# Interface swaps in a nanobody against a putative sterol carrier protein

## The starting interface

The starting design was a nanobody (VHH) modelled against a putative sterol carrier protein from Brevibacillus.

Target sequence: MLQELETLADRINQDPSTIEGWLAVYQFDVSGERGGTYQVRFCDNQVQVMEGNSNQAQCTLQLSDTNFAKLLRKQLNPTAAVMLGKIKIKGDITLALQLQRLLA

Starting binder sequence: EVQLVESGGGLVQPGGSLRLSCAASGFTFGPVIMAWYRQAPGKGRELVAGIIGNRYIAYADSVKGRFTISRDNAKNTLYLQMNSLRPEDTAVYYCAAAEMTGGDITGDFHWGQGTLVTVSS

Predicted complex (target, then binder):
Amino acid sequence: MLQELETLADRINQDPSTIEGWLAVYQFDVSGERGGTYQVRFCDNQVQVMEGNSNQAQCTLQLSDTNFAKLLRKQLNPTAAVMLGKIKIKGDITLALQLQRLLA
Amino acid sequence: EVQLVESGGGLVQPGGSLRLSCAASGFTFGPVIMAWYRQAPGKGRELVAGIIGNRYIAYADSVKGRFTISRDNAKNTLYLQMNSLRPEDTAVYYCAAAEMTGGDITGDFHWGQGTLVTVSS
């Protein structure tokens, strides 16, 4: 799962106009055999991917490894996923759904 | 006590329109998620459209371009404008809402009792 997330981050960093002004740390708690804990930091018009939970996140998304893969591949609408119970959100829901600009 | 009251259902011909309303009351912090689900006879309940934070909207593929969800925060009311109705849209339509508790969206939606929409010639 980490490599797919890093690939997305690299794409965003090549044209950071889509994340201008973003300042947040997102955490993804991914369940399942391919799961893990990942953090994504938006700061200074750049995206940084980190493994683990060493930073204080403003928003945590909890989902299965299967749904995380779909999310990163734009095969799962984040807004619908929350309504269907496929993603649980802790913290700032507005920040969580702001990811829709990148993933939908 | 949280209450969701749907209205606006009825009988309409194919190609017709209806506007559903859902009045929400009793939330401590106000609902962050509001959505319409529907259930046709003998089928499971399915998401029709939802809105989170007045901004993030999702539609079922079967209703995209025909249905429009909106909400009025001052009135705590959710709307569904249904245009170009088809017989397969016949269902009981349910309003659902959730609020943040302790920084979480719980899996606990509050549900209305539903309003029947019948699309028939």
């Amino acid at each position: 799962m980490l490599q797919e997330l890093e690939t997305l981050a690299d794409r965003i960093n090549q044209d950071p106009s889509t994340i201008e002004g973003w300042l947040a740390v997102y955490q993804f708690d991914v369940s399942g055999e391919r799961g893990g804990t990942y953090q994504v930091r938006f700061c200074d018009n750049q995206v940084q991917v980190m493994e683990g939970n060493s930073n204080q996140a403003q928003c945590t998304l909890q989902l299965s490894d299967t749904n995380f893969a779909k999310l990163l591949r734009k095969q799962l609408n984040p807004t619908a996923a929350v309504m269907l119970g496929k993603i649980k959100i802790k913290g700032d829901i507005t920040l969580a759904l702001q990811l829709q600009r990148l993933l939908a | 006590e949280v209450q969701l009251v749907e209205s606006g259902g009825g009988l309409v011909q194919p190609g017709g329109s209806l506007r559903l309303s859902c009045a929400a009351s009793g939330f401590t912090f106000g609902p962050v998620i509001m959505a319409w689900y529907r259930q046709a006879p003998g089928k499971g309940r399915e998401l029709v459209a939802g809105i989170i934070g007045n901004r993030y909207i999702a539609y079922a593929d079967s209703v995209k371009g025909r249905f429009t969800i909106s909400r009025d925060n001052a009135k705590n009311t959710l709307y569904l404008q249904m245009n170009s109705l088809r017989p397969e849209d016949t269902a009981v339509y349910y309003c659902a809402a959730a609020e943040m508790t302790g920084g979480d969206i719980t899996g606990d939606f509050h549900w209305g009792q539903g309003t029947l929409v019948t699309v028939s010639s």

Residues are numbered sequentially along each chain, not by an antibody scheme. The binder sat on a largely hydrophobic patch formed by the target's helices. From its framework, Tyr37 hydrogen-bonded to the backbone of target Met83, and Leu47 lay against target Ala80, Met83 and Leu84. In the CDR2 loop, Ile52, Tyr56 and Ala58 covered a surface that included target Thr79, Val82 and Leu97, while Ile105 of CDR3 met target Ile93. All structures and binding effects described here were computed and would need confirming by experiment.

## CDR3 and the surrounding loops

Swapping binder Ile105 to Tyr likely made the nanobody a tighter binder than the starting design. Where isoleucine had met target Ile93, tyrosine rested on Val82 and Ile89 and hydrogen-bonded to the Val82 backbone, while its main chain paired with that of Ile89 in a target strand. Binder Ile33 and Asp104 gained contacts with target Met83 and Gly91, respectively, although Ile52 lost target Ile93. A ring tipped with a hydroxyl plausibly suited this mix of nonpolar side chains and accessible backbone. This mutant became the current lead.

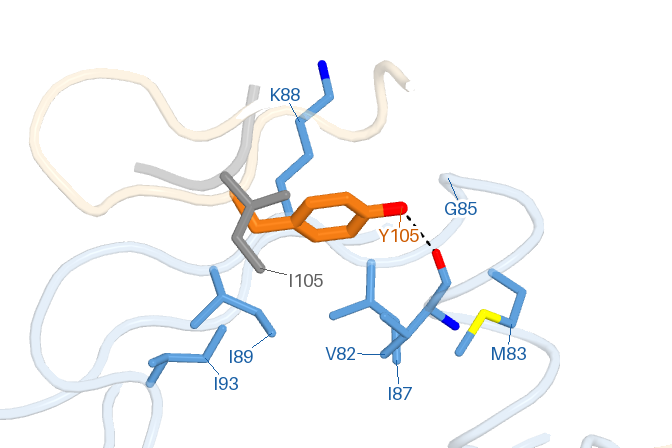
Binder Ile105 to Tyr near target Val82, Ile89 and Ile93, with the old side chain gray, the new one orange and target residues blue. Each close-up shows one of several predicted models, with close polar atoms joined by dashes; only those that persist from model to model count as bonds in the text.

As a result of swapping binder Gly50 to Phe, Tyr56 to Asn, Tyr105 to Gly and Phe109 to Met, much of the current lead's predicted affinity was lost. The mutant could not be placed reliably on the target. It lacked the rings that had covered target Leu97, Val82 and Met83 and carried new bulk near Thr79, but no single swap could be blamed.

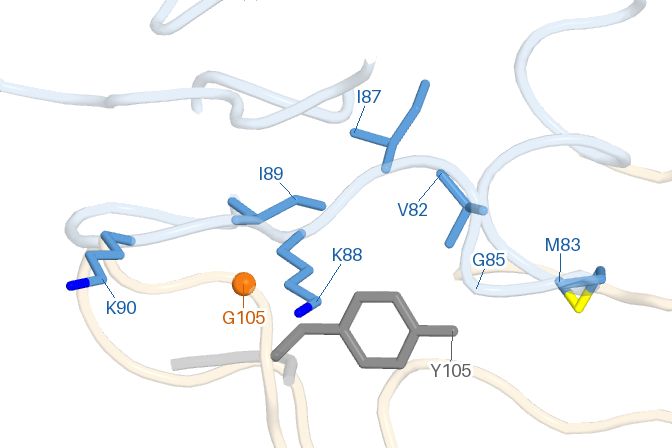
Binder Tyr105 to Gly near target Val82 and Ile89, with the mutant overlaid on the earlier pose.

Following the swap of Ile33 to Thr in CDR1, computed affinity decreased sharply from that of the current lead. Isoleucine had leaned on target Met83, and no dependable binding arrangement emerged with threonine. A smaller, more polar side chain was probably a poor partner for the methionine.

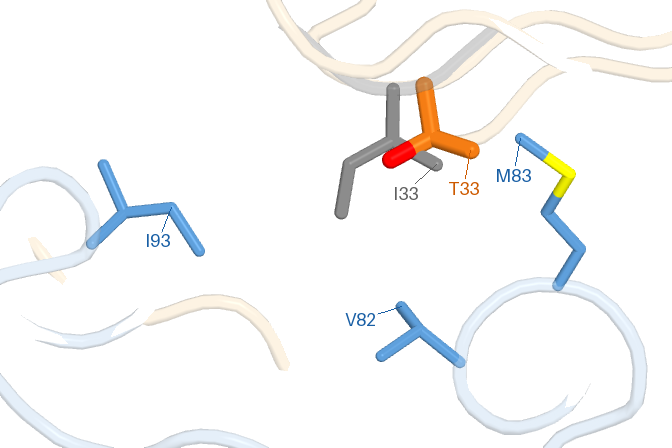
Binder Ile33 to Thr beside target Val82, Met83 and Ile93.

Swapping binder Ile33 to Phe, Tyr56 to Leu, Tyr105 to Ile and Thr106 to Ser likely made a far looser binder than the current lead. Its position on the target was uncertain. The swaps removed the tyrosine hydroxyls that had bonded to the target backbone at Leu97 and Val82 and put a larger group beside Met83, any of which may have contributed.

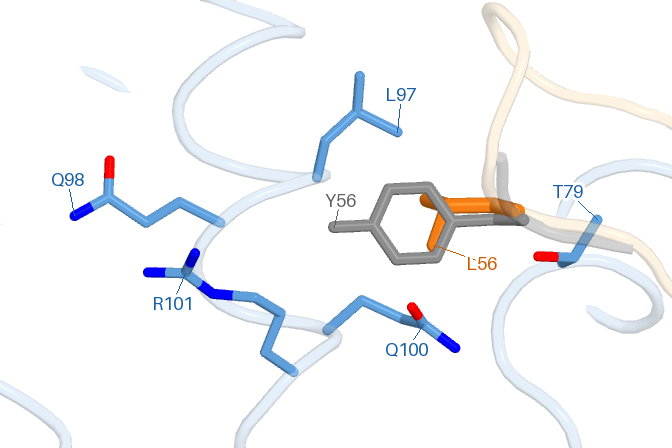
Binder Tyr56 to Leu beside target Thr79, Leu97 and Gln100.

## CDR3 along the target strand

With binder Asp104 swapped to Thr, predicted affinity was lost relative to the current lead. Aspartate had lain against target Lys90 and hydrogen-bonded to the Gly91 backbone, whereas threonine only grazed that stretch. Binder Tyr105 also lost its bond to target Val82 and its packing against Ile89. The acidic side chain, next to a lysine, may have held the loop in a position that suited the tyrosine.

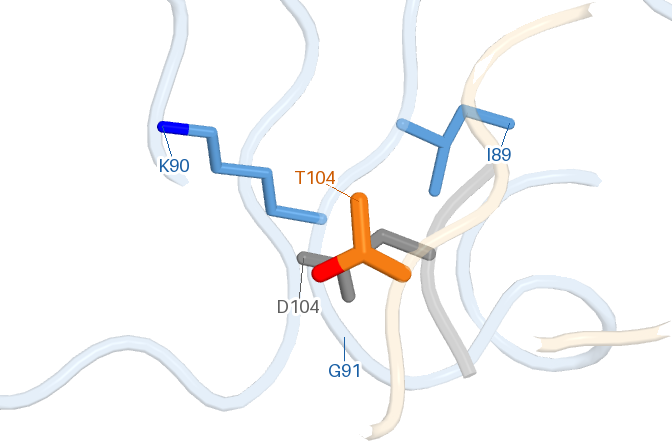
Binder Asp104 to Thr beside target Ile89, Lys90 and Gly91.

After binder Ile51 was swapped to Leu, Tyr56 to His, Asp104 to Thr and Tyr105 to Val, expected affinity fell far below that of the current lead. No trustworthy complex was obtained. The replaced side chains had supplied hydrogen bonds to the target backbone at Leu97, Gly91 and Val82, so their joint removal was a possible cause.

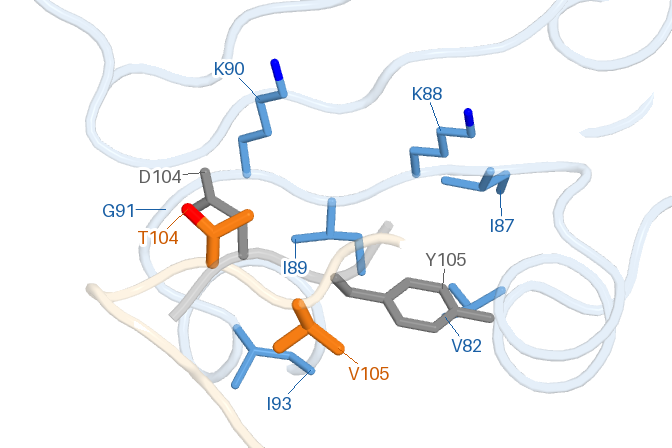
Binder Tyr105 to Val and Asp104 to Thr near target Val82, Ile89 and Gly91.

Swapping binder Val32 to Ile, Ile33 to Val, Gly103 to Arg and Asp104 to Thr likely loosened binding compared with the current lead. Arg103 formed a main-chain hydrogen bond with target Ile93, and Thr104 rested on Gly91. However, binder residues 33 and 109 no longer pressed against target Met83, and Tyr105 lost its bond to Val82. These losses apparently outweighed the new contacts.

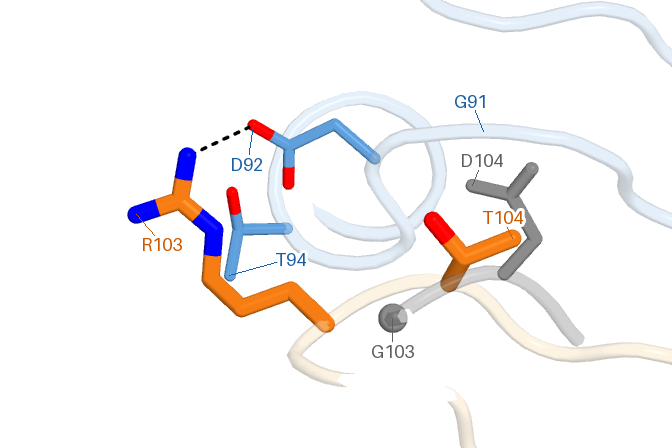
Binder Asp104 to Thr and Gly103 to Arg near target Gly91, Asp92 and Thr94, with the earlier binder overlaid on the new pose.

As a result of swapping binder Gly53 to Leu, Asp104 to Thr, Tyr105 to Ile and Gly107 to Ala, predicted affinity was gained over the current lead. Leu53 in CDR2 reached target Ile93 and Ala107 met Met83, where the glycines had offered little. Ile105 gave up the bond to target Val82 but kept the main-chain pairing with Ile89 and also contacted Ile93, while binder Thr106 settled against Lys88. Binder Ile33 and Phe109 eased away from target Met83. The new hydrophobic packing may have offset the threonine, which had been unfavorable alone, although the swaps could not be credited separately. All four were carried forward in the current lead.

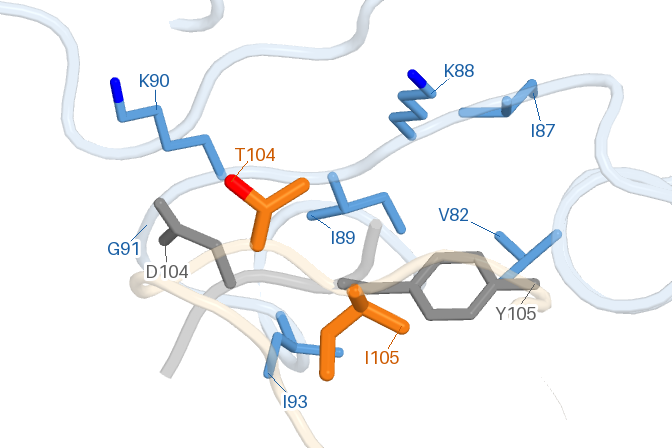
Binder Tyr105 to Ile and Asp104 to Thr near target Ile89, Lys90 and Ile93.

Following the swap of binder Thr106 to Tyr, modelled affinity decreased from that of the new lead. Both side chains lay against target Lys88, but binder Ala107 lost its contact with Met83, while Leu47 gained one with Ala80. The larger ring may have shifted the loop, though the contacts gave no firm explanation.

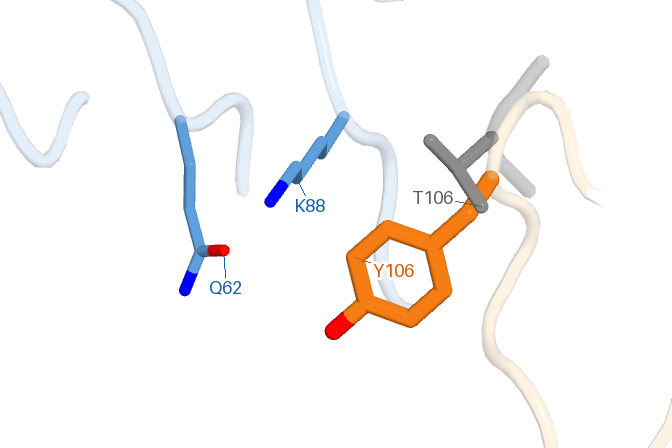
Binder Thr106 to Tyr beside target Gln62 and Lys88.

Swapping binder Thr104 to Val likely left binding neither tighter nor looser than in the current lead. Valine rested on target Lys90, which the similarly shaped threonine had only brushed. The hydroxyl therefore seemed dispensable, and the lead kept Thr104.

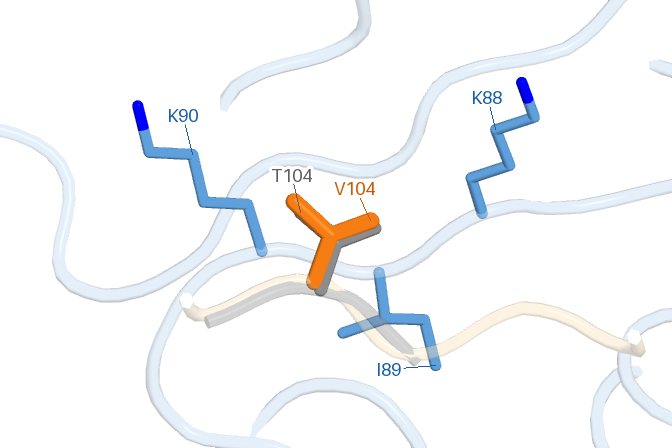
Binder Thr104 to Val beside target Lys88, Ile89 and Lys90.

## CDR2 against the target helices

When binder Gly50 was swapped to Leu, much of the current lead's computed affinity was lost. Glycine had sat just within reach of target Met83, and the mutant found no convincing placement. Together with the earlier mutant carrying Phe50, this suggested that a bulky side chain here took up room the methionine needed.

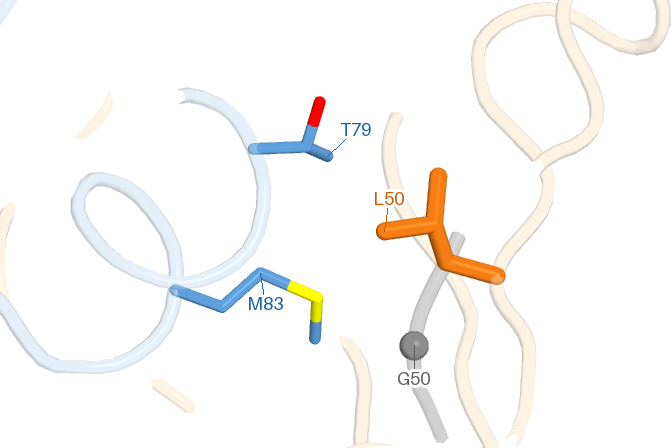
Binder Gly50 to Leu beside target Thr79 and Met83.

After binder Ile52 was swapped to Leu, Leu53 to Trp, Gly103 to Met and Ala107 to Tyr, predicted affinity decreased relative to the current lead. Trp53 spread over target Ile89, Ile93 and Leu97, and Met103 and Tyr107 bonded to the target backbone at Gly91 and Ile87. Yet residue 52 lost target Met83 and Leu97, Ile105 lost its pairing with Ile89 and contact with Ile93, and Thr106 left Lys88. The added bulk may have displaced CDR3 along the strand.

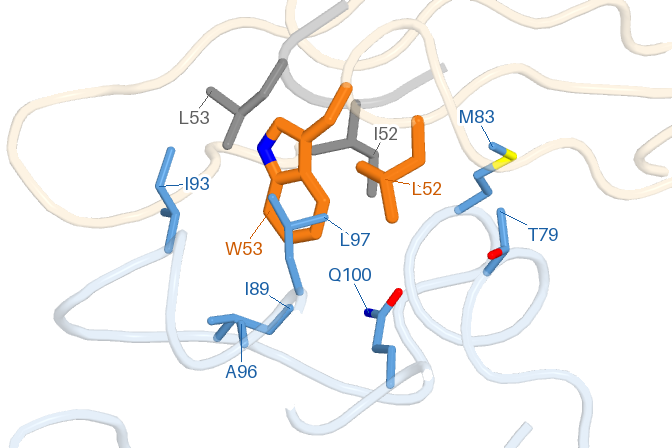
Binder Ile52 to Leu and Leu53 to Trp near target Thr79, Met83, Ile93 and Leu97.

Swapping binder Leu53 to Val likely made the nanobody neither a tighter nor a looser binder than the current lead. Valine only skimmed target Ile93 and Thr94, so leucine's closer fit against Ile93 appeared not to be essential. Leu53 was retained.

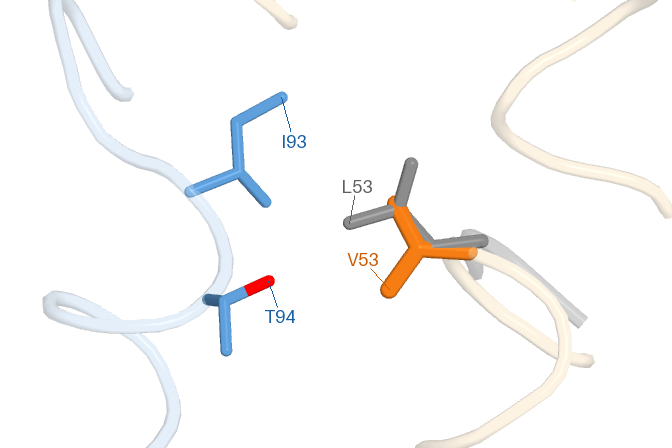
Binder Leu53 to Val beside target Ile93 and Thr94.

## The flanks of the CDR3 contact

As a result of swapping binder Gly103 to Asn, expected affinity was neither gained nor lost, and the current lead was unchanged. Asn103 turned a glancing contact into a main-chain hydrogen bond with target Gly91, and binder Thr104 moved against Lys90. Such a bond may do little more than replace one to water.

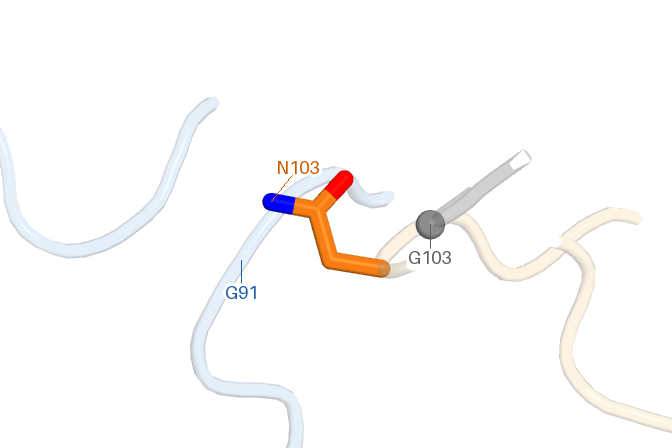
Binder Gly103 to Asn beside target Gly91.

Following the swap of binder Phe109 to Tyr, predicted affinity increased over that of the current lead. Phenylalanine had made only light contact with target Met83, whereas tyrosine hydrogen-bonded to its backbone. Because the two residues differ by just a hydroxyl, this bond was the probable source of the gain, despite binder Ala107 easing off Met83. The mutant became the current lead.

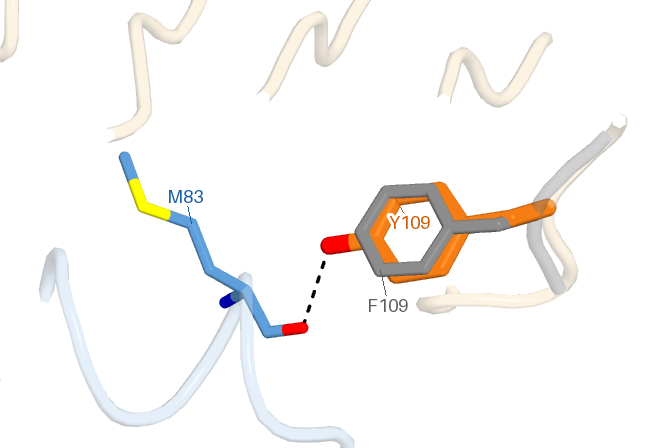
Binder Phe109 to Tyr beside target Met83.

Swapping binder Gly103 to Asn, now alongside Tyr109, likely left binding neither tighter nor looser than in the current lead. The main-chain bond to target Gly91 formed again without evident benefit, and glycine was kept.

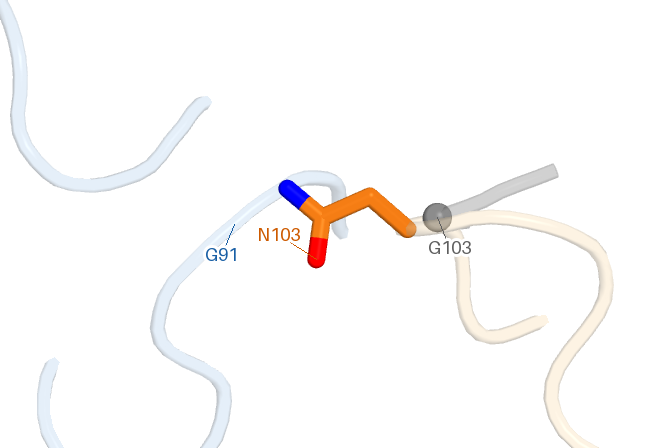
Binder Gly103 to Asn, drawn with target Gly91.

With binder Val32 swapped to Ile, Ala98 to Ser, Gly103 to Tyr and Ala107 to Glu, a large part of the current lead's modelled affinity was lost. Tyr103 hydrogen-bonded to target Gln62 and Lys88, but the other new residues made no lasting contact. Binder Ile105 lost its pairing with target Ile89, and Thr106 left Lys88. Either a charge near the nonpolar Val82 and Met83 or the new ring may have pulled the loop out of register.

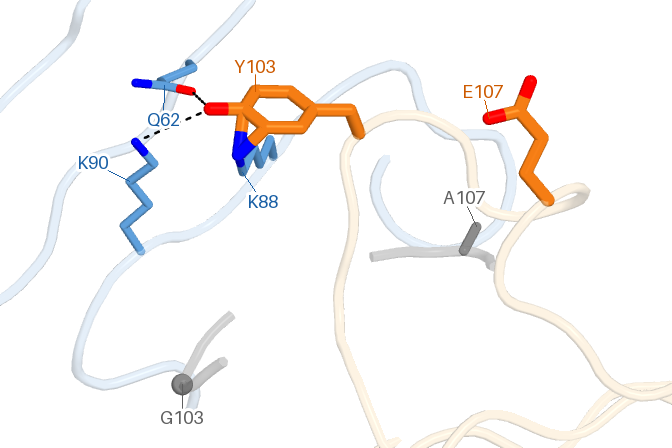
Binder Gly103 to Tyr and Ala107 to Glu with target Gln62, Lys88 and Lys90, the earlier binder overlaid on the new pose.

## The resulting interface

The best design overall carried Gly53 to Leu, Asp104 to Thr, Gly107 to Ala and Phe109 to Tyr, with position 105 back at isoleucine. It was predicted to bind far better than the starting design, and its interface was modelled with moderate confidence.

Final binder sequence: EVQLVESGGGLVQPGGSLRLSCAASGFTFGPVIMAWYRQAPGKGRELVAGIILNRYIAYADSVKGRFTISRDNAKNTLYLQMNSLRPEDTAVYYCAAAEMTGGTITADYHWGQGTLVTVSS

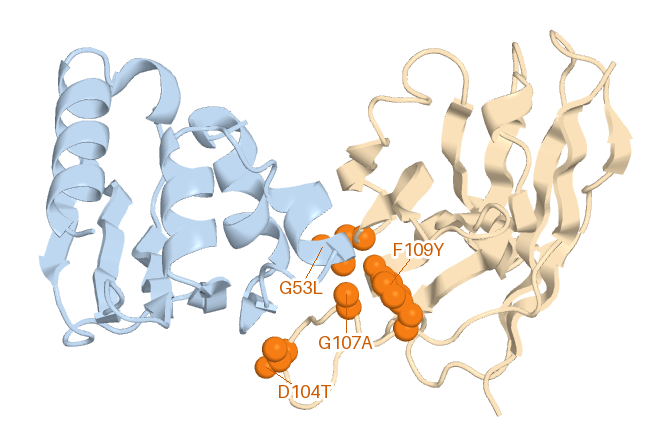
The whole final complex, with the target pale blue, the binder pale orange and side chains that differ from the start as orange spheres.

The predictions favored a binder that surrounded target Met83 with nonpolar residues, here Leu47, Ile52 and Ala58, and bonded to its backbone through Tyr37 and Tyr109. Binder Tyr56 covered target Leu97, and either leucine or valine served at position 53 beside Ile93. They also favored main-chain pairing between binder residue 105 and target Ile89, with tyrosine or isoleucine at 105 depending on its neighbors, followed by the compact Thr106 and Ala107. Aspartate was preferred to threonine at 104 next to Tyr105, whereas threonine and valine were interchangeable next to Ile105.

The predictions disfavored bulk at binder position 50, tyrosine at 106 and, at least alongside Tyr105, threonine in place of Ile33. Mutants that added contacts elsewhere while giving up the strand pairing also fared worse.